Minibinder substitutions against a Patescibacteria group nucleotidyltransferase

Target sequence: MGMKPDELKKYKAKIKPIAKRMGVKYLAVFGSFARGEAKKKSDVDILVDFEKQVTFDGYFDLEFALEDVFERKVDLITREGLSKYVKPLIQKDLRVMYGVSR

Starting binder sequence: MSRIERIIEELAEAVAEVSEEGDDRKAKRVGRSFRKRLVEEKGDVELVDEAMLEAFKNYFRNGRNIEEFKRLLEERLLR

Co-folded model of the target and the binder:
């Protein structure tokens, strides 16, 4: 059970211009929010790949913009920032919001 | 104490103080001003960005341990 199709479409539409502007190659939601199990206070877990090495400012500018889209805290993490043990655990939860992975 | 060590200490103090207020967004903005100083002193933008991202992400994900935050920055920037 995941996000409803209308919610997914709405988020994708808001994220697209942000992702293009900020050099995002791939962006997906995972964790409880992606599974439709998020509580009111739950952070949104987001996996991101950038087209080029991101600056400190660029990383957090994206995180802030996504917080505005989701209206809650966002935990933004790069693929390189995931441990090899965590990567397979989140794979089934991924809900792609922008771009193509793999 | 080197100039980089002093900047790292000041950054850590500012991040810890703001984090006690519960405002992670403000702590990340503090990092932006100190990034400029670290880049000026170190001269390697990519190294500074990598070091700061690693330290900040670790800080917020692993219990806001300010000593570990300082250690990660020192490990990358005092070479």
């Amino acid at each position: 059970m995941g996000m409803k199709p209308d919610e997914l479409k709405k988020y994708k539409a808001k994220i697209k211009p942000i992702a293009k502007r900020m050099g995002v190659k791939y962006l997906a939601v995972f964790g409880s929010f992606a599974r439709g199990e998020a509580k009111k206070k739950s952070d949104v877990d987001i996996l991101v790949d950038f087209e080029k090495q991101v600056t400190f400012d660029g990383y957090f500018d994206l995180e802030f913009a996504l917080e505005d889209v989701f209206e809650r805290k966002v935990d933004l993490i790069t693929r390189e920032g995931l441990s090899k043990y965590v990567k397979p655990l989140i794979q089934k939860d991924l809900r792609v919001m922008y771009g193509v992975s793999r | 104490m080197s100039r980089i060590e002093r900047i790292i200490e000041e950054l850590a103090e500012a991040v810890a103080e703001v984090s006690e207020e519960g405002d992670d967004r403000k702590a990340k903005r503090v990092g932006r001003s100190f990034r400029k100083r670290l880049v000026e002193e170190k001269g390697d933008v990519e190294l500074v960005d990598e070091a700061m991202l690693e330290a900040f992400k670790n800080y917020f994900r692993n219990g806001r341990n300010i000593e570990e935050f300082k250690r990660l920055l020192e490990e990358r920037l005092l070479r």

All structures and binding effects described here were computed, and none were measured.

Step 1. R25L/R35L was predicted to weaken binding severely relative to the starting design, the initial template. Both positions lay in binder helix 2. R25 had rested against target F64, hydrogen-bonded to its backbone and formed salt bridges with target E67 and D68, while R35 had touched target F56. Leucine cannot supply those polar interactions, which may explain why the variant could not be placed reliably on the target.

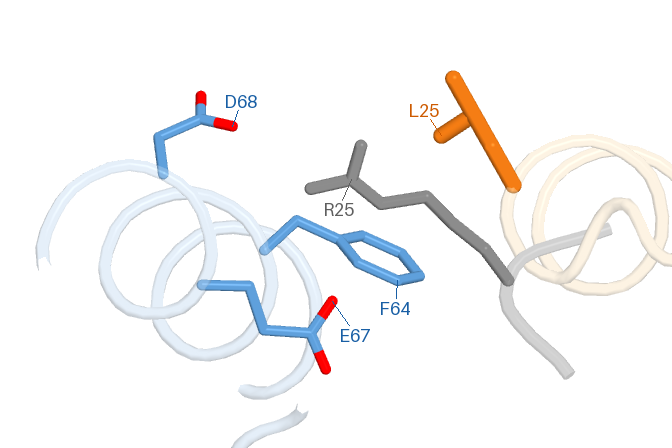
R25L near target F64, E67 and D68, with the old side chain in gray, the new one in orange and target residues in blue. In every panel, a dashed line is a polar contact in that particular model; only those that persist from model to model count as bonds in the text.

Step 2. R29M/E50T/M52V was predicted to be very harmful. In the template, R29 in helix 2 leaned on target F64, while in helix 3 E50 hydrogen-bonded to target Q53 and M52 met target F56. The shorter threonine and valine may have fallen out of reach, but no dependable complex emerged to show this.

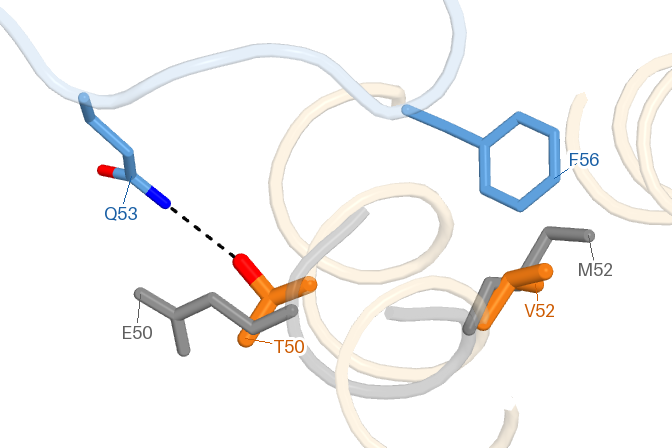
M52V and E50T with target Q53 and F56.

Step 3. D49T/F56M/R61K, all in helix 3, was predicted to diminish binding sharply. Binder D49 had lain against target T55 and F56, hydrogen-bonding to the latter's backbone. Binder F56 had contacted target F56 and F60, and R61 had paired with target D75. The variant's placement was uncertain, and losing the carboxylate, the aromatic ring or arginine's reach could each have contributed.

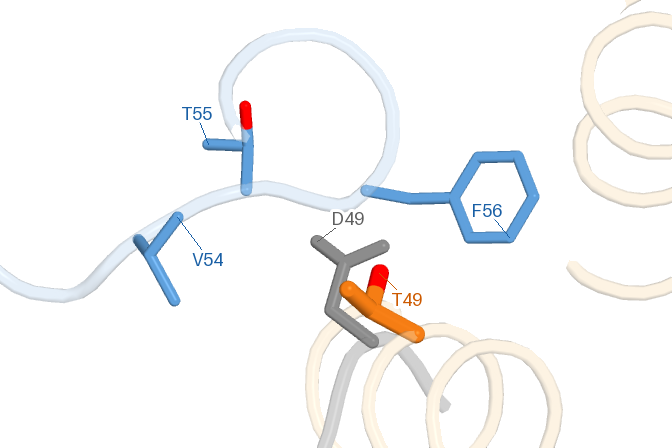
D49T beside target V54, T55 and F56.

Step 4. R25K/L53A was predicted to weaken binding greatly. Lysine kept the charge at binder position 25, but not the broad guanidinium group suited to bridging target E67, D68 and the F64 backbone. Alanine removed most of the helix 3 side chain that had covered target F56, Y59 and F60. Either change might account for the lack of a well-defined binding mode.

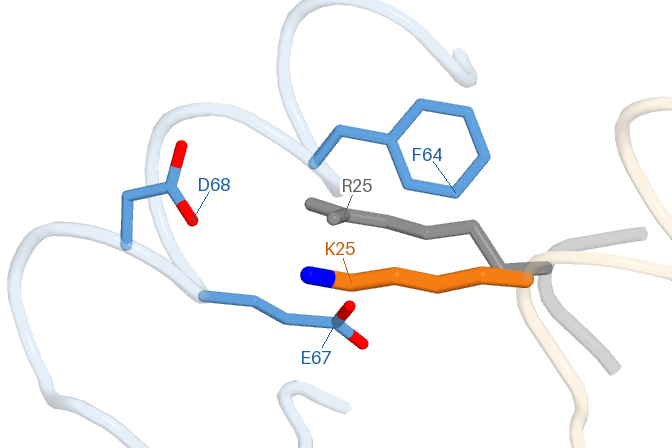
R25K and target F64, E67 and D68.

Step 5. R32K/L53R was predicted to boost binding, and the variant became the template. In helix 2, K32 kept the salt bridge to target D57 but dropped the one to D61. Binder R53 left target F56 yet stayed against Y59 and F60, plausibly through its long aliphatic stem. Binder K28 switched its salt bridge from target E63 to D61 and touched D57, D24 reached target F64, and R25 lost target E67. With contacts traded so widely, the gain had no single evident source.

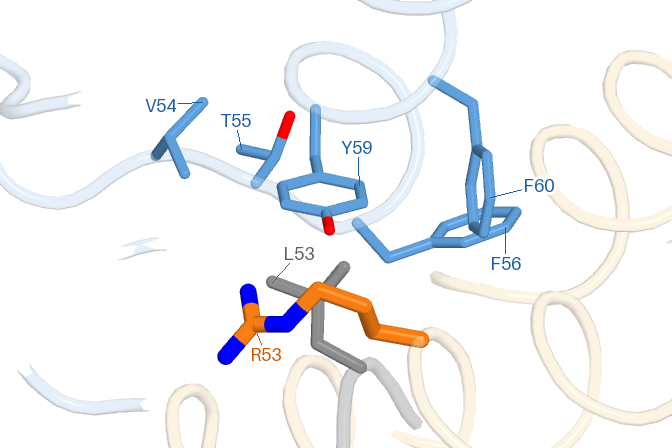
L53R among target V54, T55, F56, Y59 and F60.

Step 6. F56I/F60M/R64Q was predicted to be strongly harmful. Binder I56 still met target F56 and F60, but M60, also in helix 3, lost its predecessor's contact with target F60. Q64, in a binder loop, removed a positive charge from beside target K73 and made no lasting contact. Several helix 2 contacts reverted to their starting pattern. Giving up the aromatic rings probably outweighed any relief of repulsion.

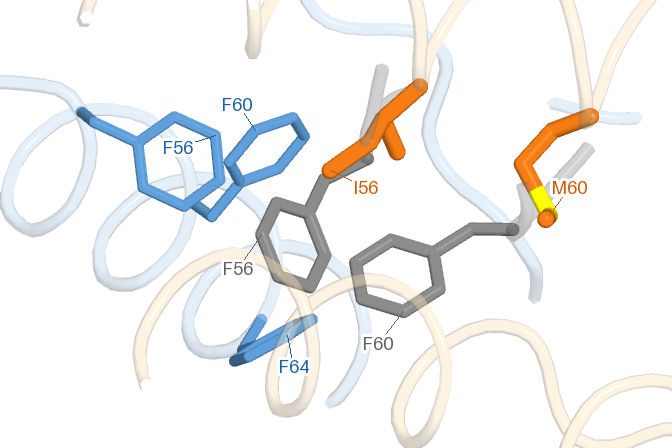
F56I and F60M facing target F56, F60 and F64.

Step 7. R25M/R53Y/R61Y was predicted to reduce binding drastically. In the template, R25 paired with target D68, R53 lay on target Y59 and F60, and R61 engaged target D43, D75 and the V74 backbone. No credible arrangement was found for the variant. Neutral replacements for the arginines facing acidic residues were a likely cause, though tyrosine's bulk at 53 could also have mattered.

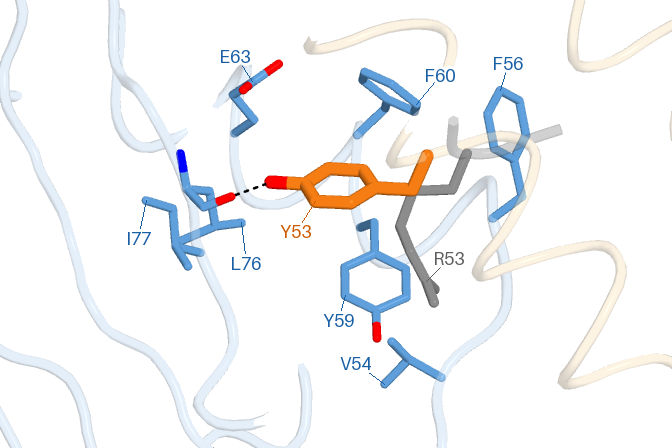
R53Y with target V54, F56, Y59, F60, E63, L76 and I77.

Step 8. G31M/K32G/R53L was predicted to weaken binding substantially. Binder G31, in helix 2, had only grazed target F56, and K32 had formed a salt bridge with target D57. Leucine at 53 restored a residue that had fitted the starting interface, so crowding by methionine or loss of the lysine seemed more plausible explanations. The modelled complex was too uncertain to decide.

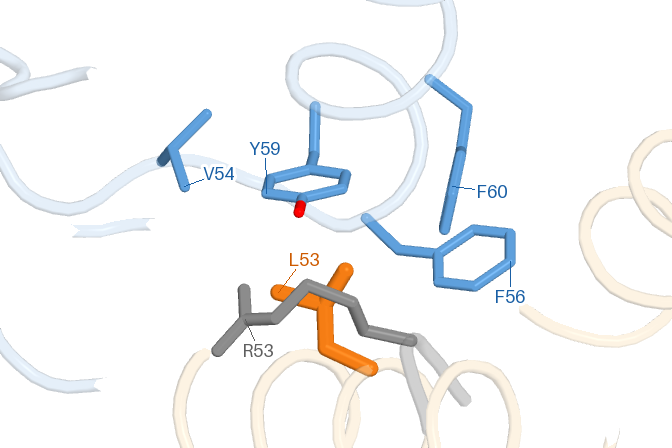
R53L against target V54, F56, Y59 and F60.

Step 9. E46R/R53I/E68K was predicted to strengthen binding, and all three substitutions were carried forward. In helix 3, R46 touched and hydrogen-bonded to target Q53, where glutamate had held no stable contact. I53 contacted target F56 and Y59 instead of Y59 and F60, a reasonable setting for a hydrophobic side chain. Position 68, in helix 4, remained free of persistent target contacts. Binder K28 gained a salt bridge to target D57, while K57 lost one to target E63 and R35 left target T55. The credit could not be divided.

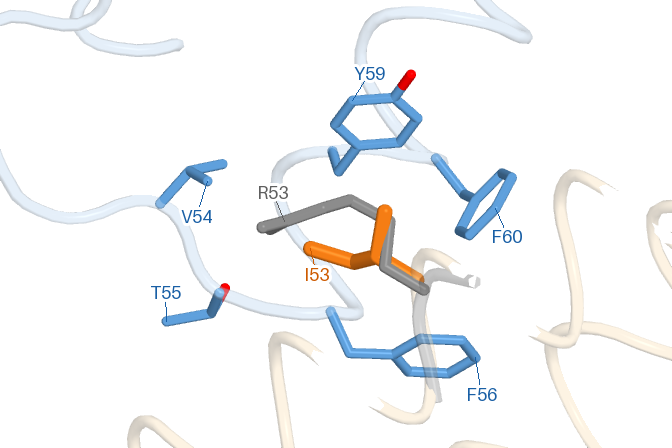
R53I alongside target V54, T55, F56, Y59 and F60.

Step 10. G31S/K32G/E50L was predicted to be harmless but no improvement, so the template stayed. Binder S31 made fuller contact with target F56, G32 lost target D57, and L50 only brushed target Q53 and V54. Binder R35 and I53 picked up target F56 and V54 respectively, but D49 lost its backbone hydrogen bond. Gains and losses apparently balanced. The tolerance of K32G here cast suspicion on G31M in step 8, although the templates differed.

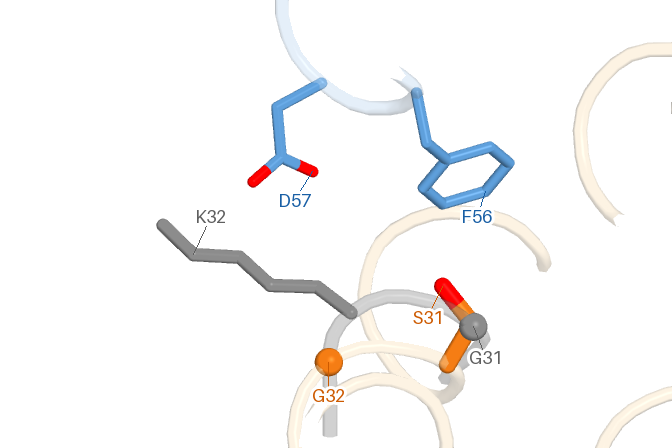
K32G and G31S near target F56 and D57.

Step 11. D24Q/F56V/K57R was predicted to diminish binding markedly. In helix 2, Q24 lost aspartate's salt bridge to target K73 and its contact with F64. V56 still touched target F56 and F60, but binder F60 lost target F60. In helix 3, R57 retained target D75 and the L76 backbone, exchanging a hydrogen bond to Y59 for contact with I77. The missing charge at 24 and the smaller side chain at 56 were the likelier liabilities.

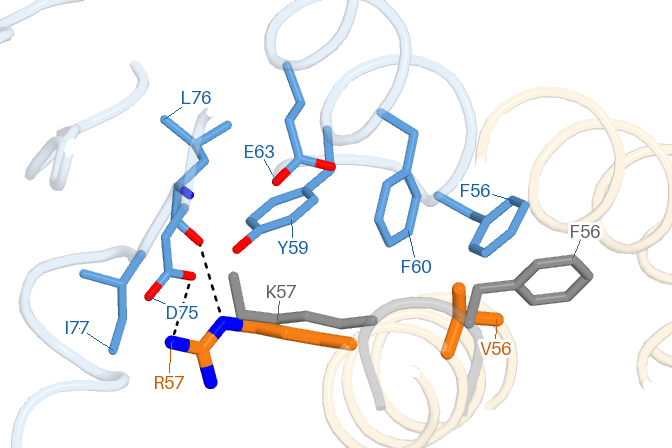
K57R and F56V with target F56, Y59, F60, E63, D75, L76 and I77.

Step 12. R25L/F56L/F60N was predicted to be highly harmful. It removed the arginine holding target F64 and D68, together with the binder phenylalanines that covered target F56, F60 and F64. Leucine lacks a flat ring, and polar asparagine is a poor match for an aromatic surface. These combined losses probably explained why no trustworthy complex was obtained.

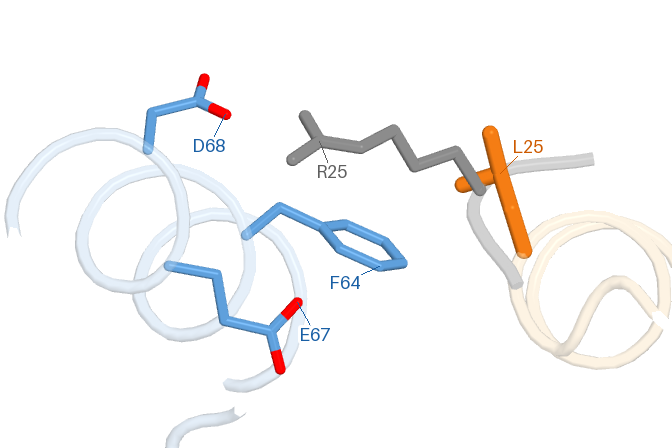
R25L next to target F64, E67 and D68.

Step 13. R25A/D49E was predicted to weaken binding heavily. Binder A25 held none of arginine's contacts with target F64 and D68. E49 kept target T55 and the hydrogen bond to the F56 backbone, but no longer nestled against that residue. Binder K28 also lost its salt bridge to target D57, while I53 gained target V54. Truncating R25 looked like the greater loss.

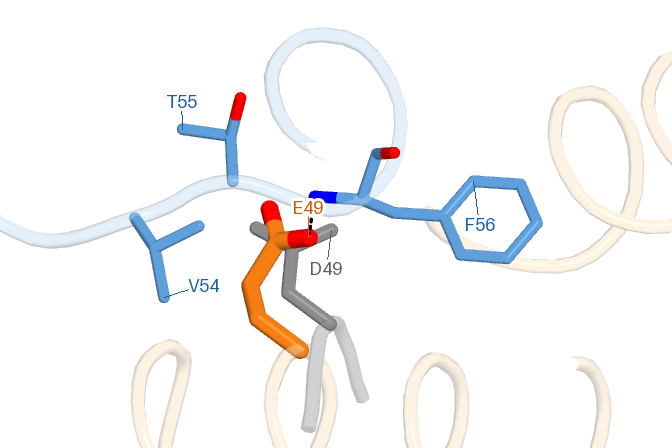
D49E at target V54, T55 and F56.

Step 14. D24E/E50I was predicted to diminish binding. Binder E24 still touched target F64, but lost the salt bridge to K73 and sat near the like-charged E67. I50 gave up a faint contact with target Q53, and K28 lost its pairing with target D57. The extra methylene at 24 seemed to move the carboxylate from an attractive neighbor toward a repulsive one.

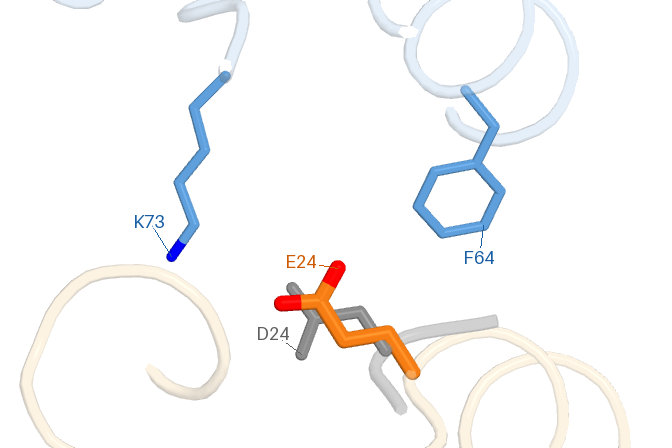
D24E shown with target F64 and K73.

Step 15. R25E/G31T/R61M was predicted to be severely harmful. Glutamate reversed the charge that had paired with target D68, methionine removed the one shared by target D43 and D75, and threonine added bulk beside target F56. The variant had no convincing position on the target, plausibly because it no longer complemented either acidic site.

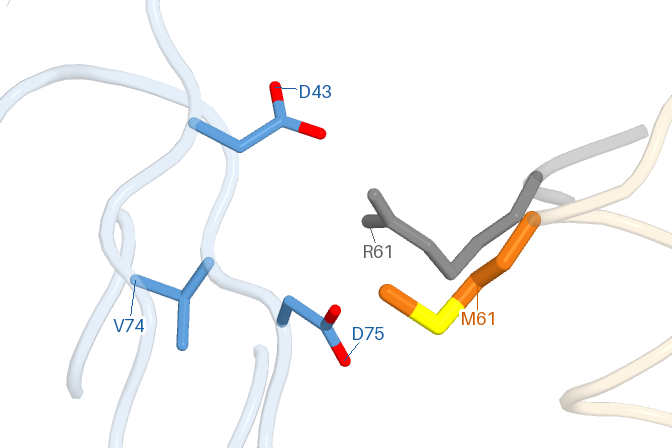
R61M near target D43, V74 and D75.

Step 16. K28A/K57R/R79Q was predicted to be helpful, and this variant replaced the template. In helix 2, A28 kept only target F64, giving up contact with F56 and F60 and salt bridges to D57 and D61. Binder R57 again held target D75 and the L76 backbone, trading Y59 for I77. Position 79, at the binder's C-terminus, had no stable contact before or after. The contacts did not readily explain the gain, but it suggested that K28 was dispensable and K57R was not the main problem in step 11.

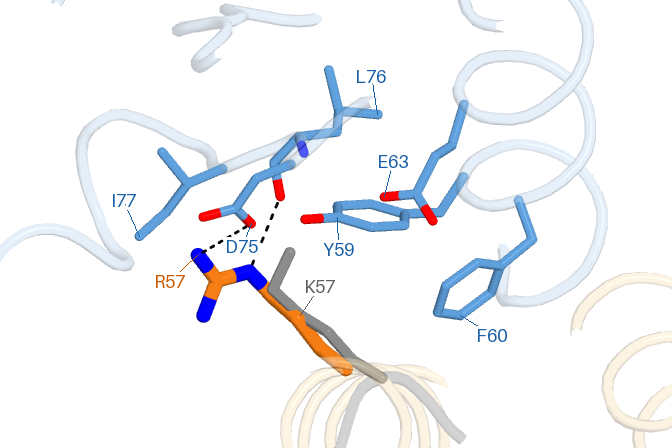
K57R among target Y59, F60, E63, D75, L76 and I77.

Step 17. R25K/R35H/R46S was predicted to weaken binding. Binder K25 stayed on target F64 but lost the backbone hydrogen bond and the salt bridges to E67 and D68. H35, like the arginine before it, was marginal to the interface, S46 only skimmed target Q53, and D49 eased away from target F56. As in step 4, positive charge alone appeared insufficient at position 25.

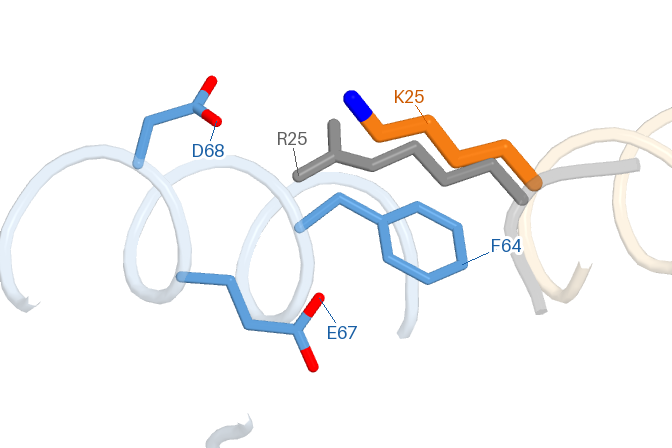
R25K facing target F64, E67 and D68.

Step 18. A28I/R35S/D49E was predicted to be harmful. Binder I28 contacted target F56, D57 and F60 instead of F64, and S35 settled against target F56. E49 again kept its backbone hydrogen bond while losing close contact with target F56. K32 gained a salt bridge to target D57, but R25 lost its hydrogen bond to the F64 backbone. The larger residues at 28 and 49 may have shifted the fit, so added contacts brought no net benefit.

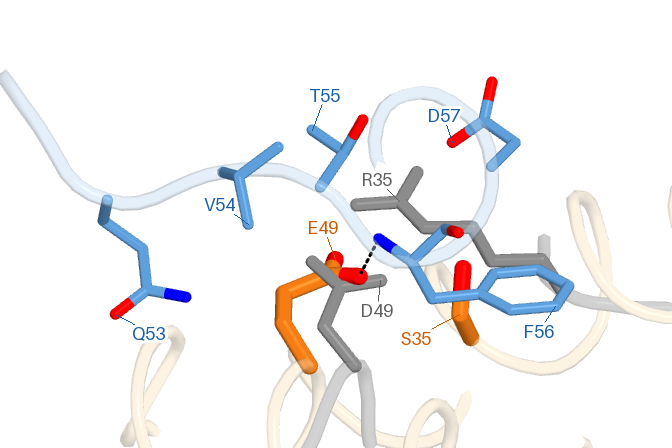
D49E and R35S with target Q53, V54, T55, F56 and D57.

The best design came from step 16 and carried K28A/R32K/E46R/L53I/K57R/E68K/R79Q. It had a confidently modelled interface and was predicted to bind far better than the starting design.

Final binder sequence: MSRIERIIEELAEAVAEVSEEGDDRKAARVGKSFRKRLVEEKGDVRLVDEAMIEAFRNYFRNGRNIEKFKRLLEERLLQ

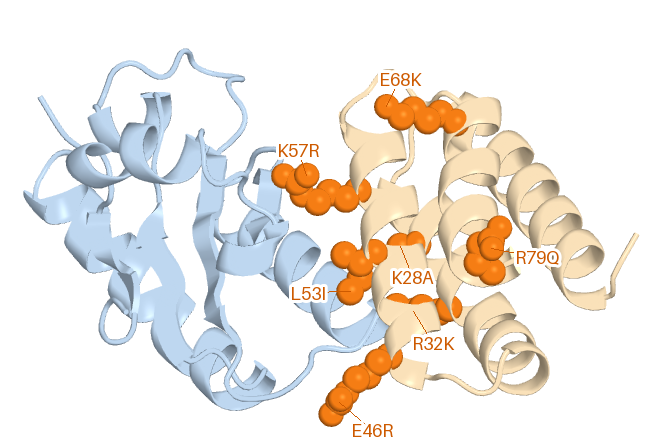
The final complex, with the target in pale blue, the binder in pale orange and side chains that differ from the start as orange spheres.

Overall, the predictions favored a binder that covered the target's aromatic patch of F56, Y59, F60 and F64 and matched the charges around it. Because substitutions were always combined, the preferences at individual positions remain inferences. The center was best served by phenylalanines at binder positions 56 and 60, supported by M52 and I53, although position 53 also accommodated leucine and arginine.

On one flank, the predictions favored R25 for target E67, D68 and the F64 backbone, with the short, acidic D24 for target K73. On the other, they favored R57 and R61 at target D75, with R57 also reaching the L76 backbone and I77. Binder D49 suited the backbone of target F56, R46 reached target Q53, and K32 complemented target D57 and D61 but appeared replaceable. Alanine sufficed at 28.

The predictions argued most consistently against replacing R25 or R61, even with lysine, and against nonaromatic residues at 56 or 60. Lengthening D24 or D49 to glutamate, or putting anything bulkier than serine at 31, also appeared only in variants predicted to bind more weakly.